Student: The target is a periplasmic lipoprotein: MLNFKSLVLSASALLLLSGCANQNQQMQREAVMERNQAFSVDKVNFVDDMDVLVSDIKLFSENGFLKVMVEFMNADDGKKRDFVYQIEWYDANGQLKESTSWRPKSVIGNQKVKIMEAATMPSIVDYKLIISTKK

The starting nanobody is: QVQLQESGGGLVQAGGSLRLSCAASGSISSINPVGWYRQAPGKQRELVAVILLDITNYADSVKGRFTISRDNAKNTVYLQMDSLRPEDTAVYYCNARKGFLLGESYWGQGTQVTVSS

Co-folded model of the target and the binder:
């Protein structure tokens, strides 16, 4: 797959290697990332074609409010990537209740960056992550 | 891919209680919203309750009577239904959302709840 460097990355799956792991550990990491990415693909929308990957999503609840951590990864060896992201927050009926502003991020080659976003309404039980290279 | 199986439905007198179970197979985690929906004859399917992590939301018609909960070790979501009314008679469906809106989700086959007066 071209955007995934021989791996499937159509927002369905992402396989990433992190240096010093042995071959069995690398396979376990790839399986976890593939499951996490495949699970999250319907909640992640890449508006355009880009070389930035979502390598982890974690959900938290704090005082009845949903929080989302997203880890982005730039698997490109030498090139910085600039992008913007937005979180859409949804209620139990699937209705969009609020959105973050578009937030800029940069990630240098072979690095990861984490973001954390929190819903401001306790009725929020779902989210969508929107990622774009264009503002 | 997730398969969902509901159980615990049946016939109960008004004022009684039932506990529904939704057992999941495959990869499900607490990060998916899981919900209970119901459909009475001639009516549209409606939301009853939803759980994500420890966050719960209920339809107004069941607040205070129904409780949704999750046992992650058993990969199961429950709906405790107390103070049942004839209007609660419906087929109850479990749903684990894969994406946005109900059209992109996993559904069980449903379990019948009948509340007699």

Where do they meet?

Tutor: Numbering sequentially along each chain, the binder's CDR2 covers target Leu59, Ser61, Leu66 and Val125. CDR1 also touches that Leu59, while CDR3 reaches target Asp42 and Asp126. All structures and outcomes here are computed, with no experiment behind them. Each variant carries swaps in the binder and is compared with the reference, the best design so far.

Student: Should I prioritize Asn32Ser + Gly99Asn + Phe100Arg?

Tutor: No, predicted binding falls sharply. In CDR3, Phe100 rests against target Asp42, Tyr90, Tyr127 and Lys128, whereas Asn32 and Gly99 make little contact. Losing the ring may matter in this setting, but the variant has no reliable pose to inspect.

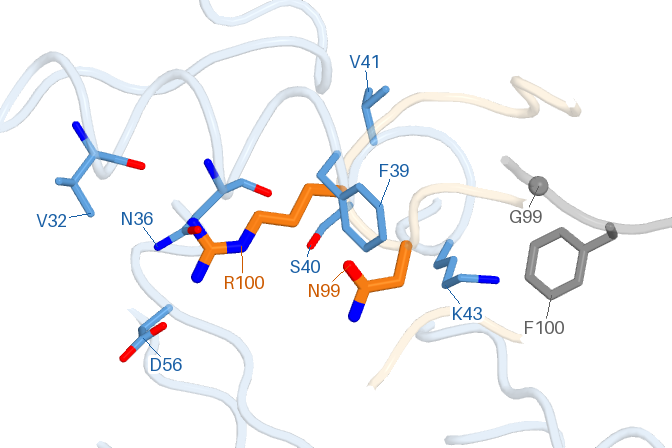
Phe100Arg and Gly99Asn are overlaid on the reference pose, old side chains gray and new ones orange, with target residues including Phe39 and Lys43 blue. Only one of the repeated predictions is pictured each time, with dashes for its possible hydrogen bonds; the text goes by what most predictions agree on, which may be fewer bonds.

Student: Would Ser27Gly + Asn32Thr + Leu53Pro disrupt binding?

Tutor: Yes, severely, in the prediction. Neither CDR1 position has a steady partner, but Leu53 in CDR2 lies against target Leu59, Phe60 and Ser61. Proline restricts the backbone and might distort that loop.

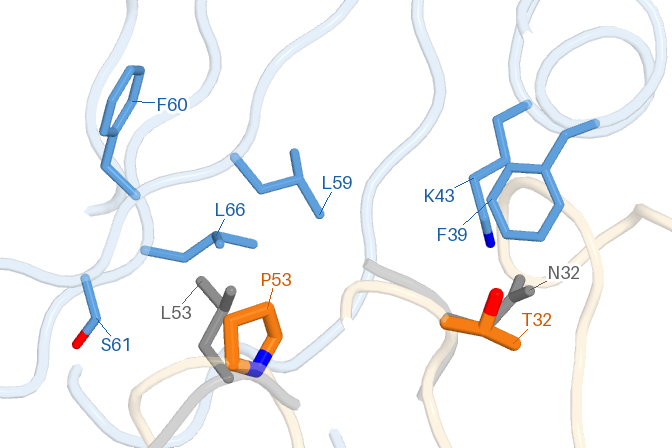
Leu53Pro and Asn32Thr are overlaid on the reference pose with target Lys43, Leu59 and Phe60.

Student: Quick check on Asp54Gln + Arg97Asn + Leu101Ser: gain, loss, or wash?

Tutor: A large predicted loss, with no convincing placement. In the reference, Asp54 hydrogen-bonds to target Ser61, Arg97 forms a salt bridge with target Asp126, and Leu101 touches target Gly94. All three change together, so the blame cannot be divided.

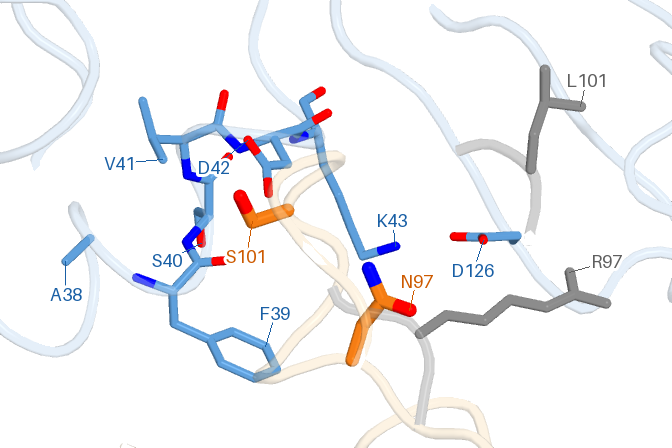
Arg97Asn and Leu101Ser are overlaid on the reference pose with target Asp42, Lys43 and Asp126.

Student: What does Asp54Arg + Asn57Glu + Gly99Tyr do to affinity?

Tutor: It greatly reduces expected affinity. CDR2 has a charge reversed beside target Ser61 and another added beside target Ser123, while CDR3 trades glycine for a bulky ring. Any of these could upset the fit.

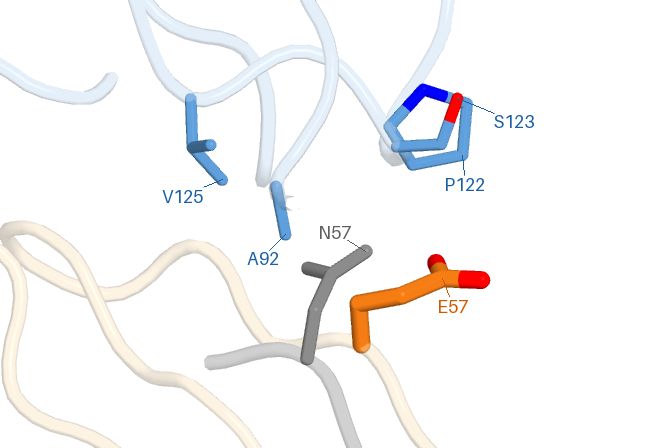
Asn57Glu is shown with target Ala92, Pro122, Ser123 and Val125.

Student: Does Leu53Val + Lys98Phe sacrifice binding strength?

Tutor: No, predicted strength improves, and this becomes the reference. The smaller Val53 keeps only target Leu59, and Phe98 in CDR3 merely grazes target Asp42, as lysine does. Binder Asn57 gains contact with target Ala92, but the contacts offer no clear explanation.

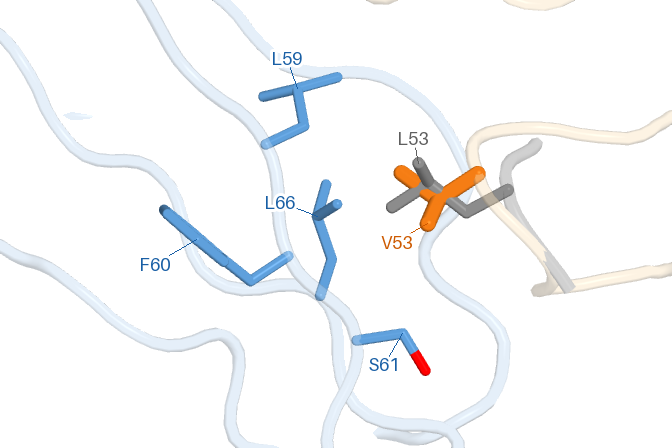
Leu53Val is shown with target Leu59, Phe60, Ser61 and Leu66.

Student: Is Val50Pro + Ile55Val + Arg97Ala worth prioritizing?

Tutor: No, modelled binding drops steeply. In CDR2, Val50 covers target Ala92 and Val125, and Ile55 meets target Ser61, Phe65 and Leu66. The swaps may loosen this largely nonpolar packing, and alanine cannot keep Arg97's salt bridge.

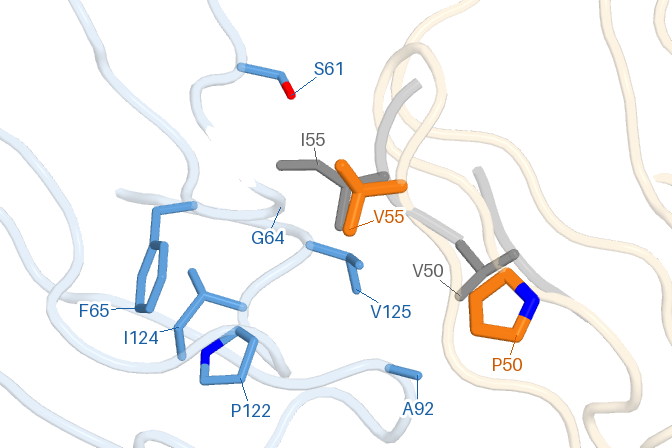
Ile55Val and Val50Pro are overlaid on the reference pose with target Phe65, Ala92 and Val125.

Student: Would Ile31Met + Arg97Lys + Gly99Arg disrupt binding?

Tutor: Yes, predicted binding weakens. Met31 in CDR1 keeps target Phe39, Ile57 and Leu59 but loses a backbone hydrogen bond to target Tyr127. Lys97, though still positive, loses the bridge to target Asp126. Arg99's new contacts with target Ala38 and Val41 apparently do not compensate.

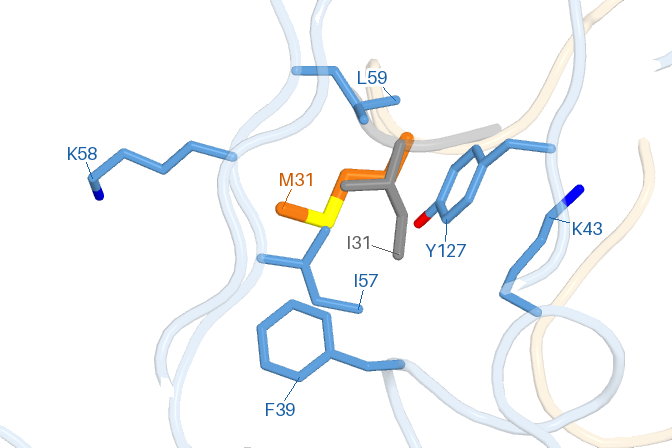
Ile31Met is shown with target Phe39, Ile57, Leu59 and Tyr127.

Student: Pro33Ala + Leu52Phe + Val53Thr: gain, loss, or wash?

Tutor: A heavy computed loss. Pro33 in CDR1 leans on target Asp126, while Leu52 in CDR2 nestles among target Leu59, Leu66 and Val125. Phenylalanine might crowd that greasy patch, and Thr53 would bring a hydroxyl to it, though the variant's position is uncertain.

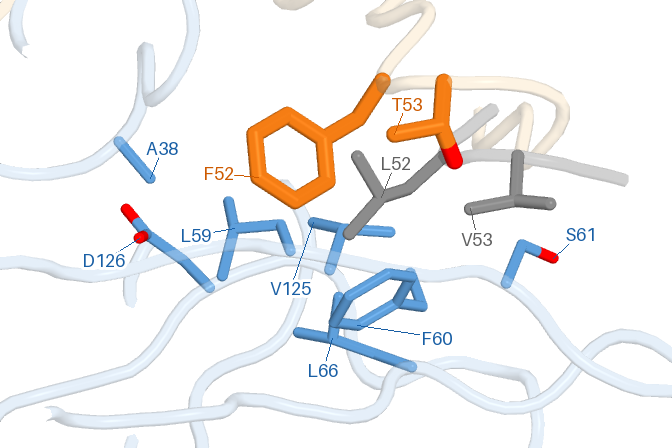
Leu52Phe and Val53Thr are shown with target Leu59, Leu66 and Val125.

Student: How does Gly99Asn + Phe100Arg + Leu101Asn affect affinity?

Tutor: It raises predicted affinity, making this the reference. Arg100 exchanges the ring's packing for a salt bridge with target Asp126, a plausible source of the gain, since Asn99 and Asn101 make little or no contact. The same swaps at 99 and 100 fare badly with Asn32Ser in the starting design, so context matters.

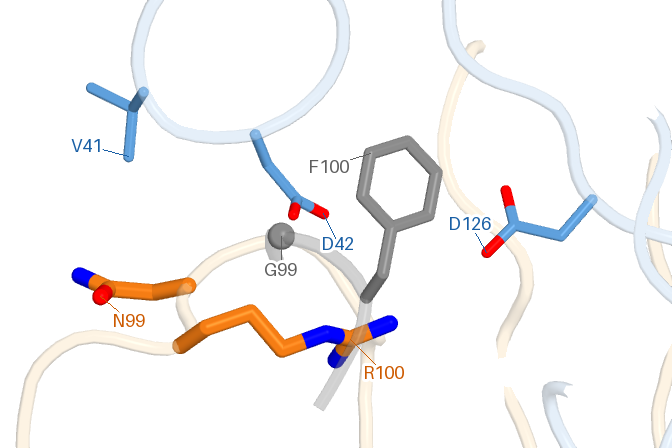
Phe100Arg and Gly99Asn are shown with target Val41, Asp42 and Asp126, the old binder overlaid on the new pose.

Student: Does Asn32Gln + Ile55Leu + Arg100Leu cost binding strength?

Tutor: Yes, modelled strength falls. Leu55 keeps isoleucine's partners and position 32 stays peripheral, but Leu100 touches target Asn93 instead of pairing with target Asp126. The missing charge pair is the likeliest cause.

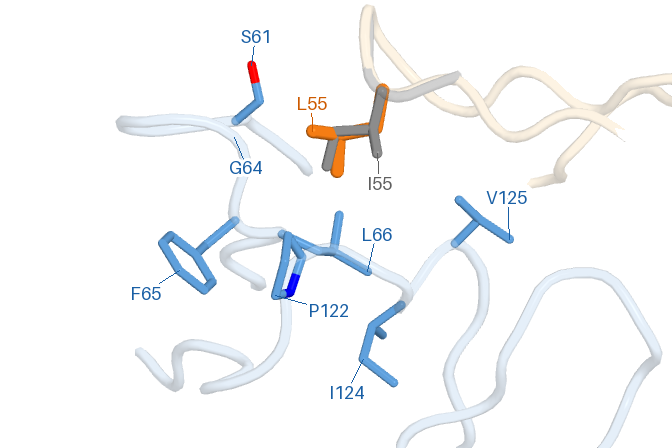
Ile55Leu is shown with target Ser61, Gly64 and Leu66.

Student: Should I prioritize Leu52Ile + Arg97Gly + Phe98Gly?

Tutor: There is no particular reason to: predicted binding is about the same, and the reference stays. Ile52 retains target Leu59, Leu66 and Val125. The glycines give up hydrogen bonds to target Ala92 and Asp42, suggesting these are dispensable here, perhaps because Arg100 now supplies the salt bridge.

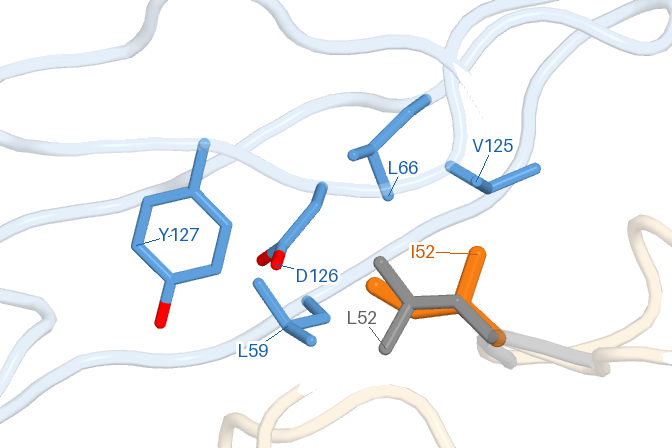
Leu52Ile is shown with target Leu59, Leu66, Val125 and Tyr127.

Student: Would Asn32Ser + Val53Gly + Phe98Lys disturb binding?

Tutor: Yes, predicted binding suffers badly, leaving no dependable pose. Glycine removes the side chain that meets target Leu59 and Phe60, which may be the main cost. Asn32 and Phe98, both near target Asp42, could also matter.

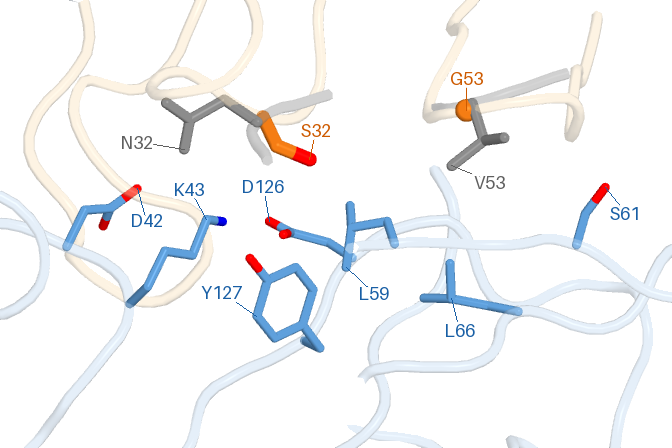
Val53Gly and Asn32Ser are overlaid on the reference pose with target Asp42, Lys43 and Leu59.

Student: Is Ile28Thr + Asn57His + Asn99Thr a gain, a loss, or a wash?

Tutor: A predicted gain, carried forward as the reference. In CDR1, Thr28 settles against target Ala38 and Phe39, where isoleucine has no lasting contact. His57 keeps target Ala92, and Thr99 only brushes target Gly94. The added CDR1 packing may explain it, though no variant isolates that swap.

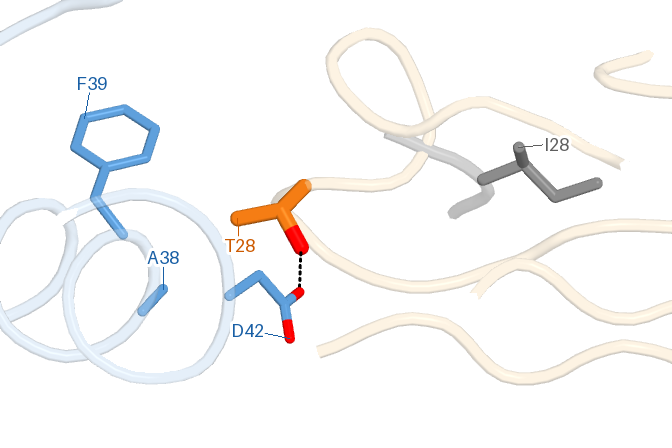
Ile28Thr is shown with target Ala38, Phe39 and Asp42, the old binder overlaid on the new pose.

Student: What happens to affinity with Leu52Thr + Val53Ile?

Tutor: It is predicted to plunge. Leu52 reaches target Leu59, Leu66, Val125 and Tyr127, and a shorter, polar threonine probably covers them poorly. Isoleucine might also fit less well than Val53 against target Leu59, Phe60 and Ser61.

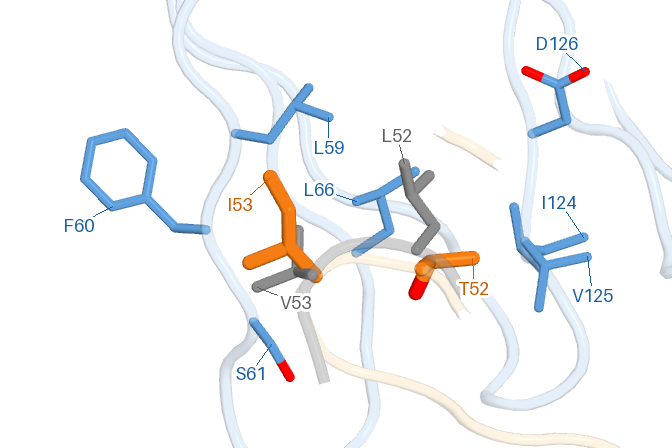
Leu52Thr and Val53Ile are overlaid on the reference pose with target Leu59, Leu66 and Val125.

Student: Does Asp54Thr + Phe98Leu + Arg100His sacrifice strength?

Tutor: Yes, a great deal of computed strength. Phe98 has no steady partner in this reference, so suspicion falls on Asp54's hydrogen bond to target Ser61 and Arg100's bridge to target Asp126. Shorter, mostly neutral histidine is unlikely to sustain that bridge.

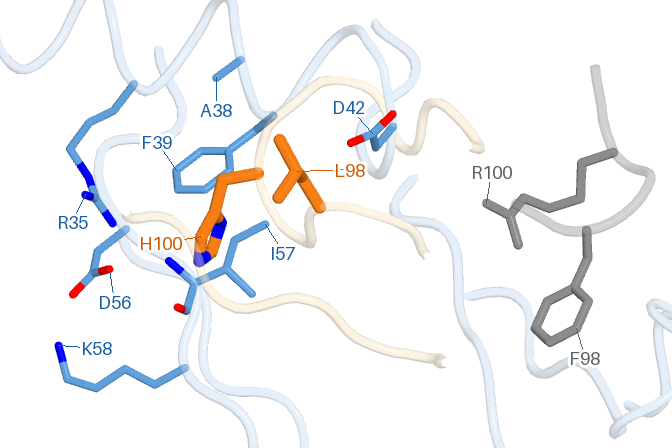
Arg100His and Phe98Leu are overlaid on the reference pose with target Arg35, Phe39 and Asp42.

Student: Which design is best overall?

Tutor: The one carrying Ile28Thr + Leu53Val + Asn57His + Lys98Phe + Gly99Thr + Phe100Arg + Leu101Asn, with a confidently modelled interface and far better predicted binding than the start: QVQLQESGGGLVQAGGSLRLSCAASGSTSSINPVGWYRQAPGKQRELVAVILVDITHYADSVKGRFTISRDNAKNTVYLQMDSLRPEDTAVYYCNARFTRNLGESYWGQGTQVTVSS

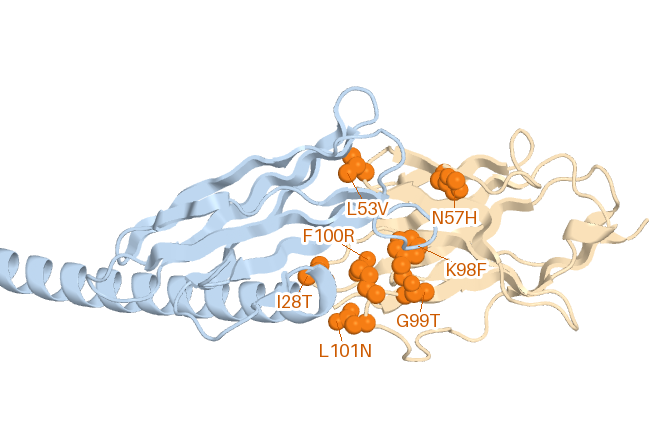
The final complex shows the target pale blue, the binder pale orange, and side chains differing from the start as orange spheres.

Student: So what does this target want from a binder?

Tutor: The predictions favor aliphatic side chains at binder positions 31, 50, 52, 53 and 55, covering target Phe39, Leu59, Leu66 and Val125. Around them, they favor Asp54 for hydrogen bonding to target Ser61, Arg100 for pairing with target Asp126, and a compact Thr28 against target Ala38 and Phe39.

They disfavor aromatic or polar residues at 52, proline, glycine, threonine or isoleucine at 53, and replacing Asn32, Asp54 or the bridging Arg100. Since the swaps always come in groups, each single-position preference remains an inference.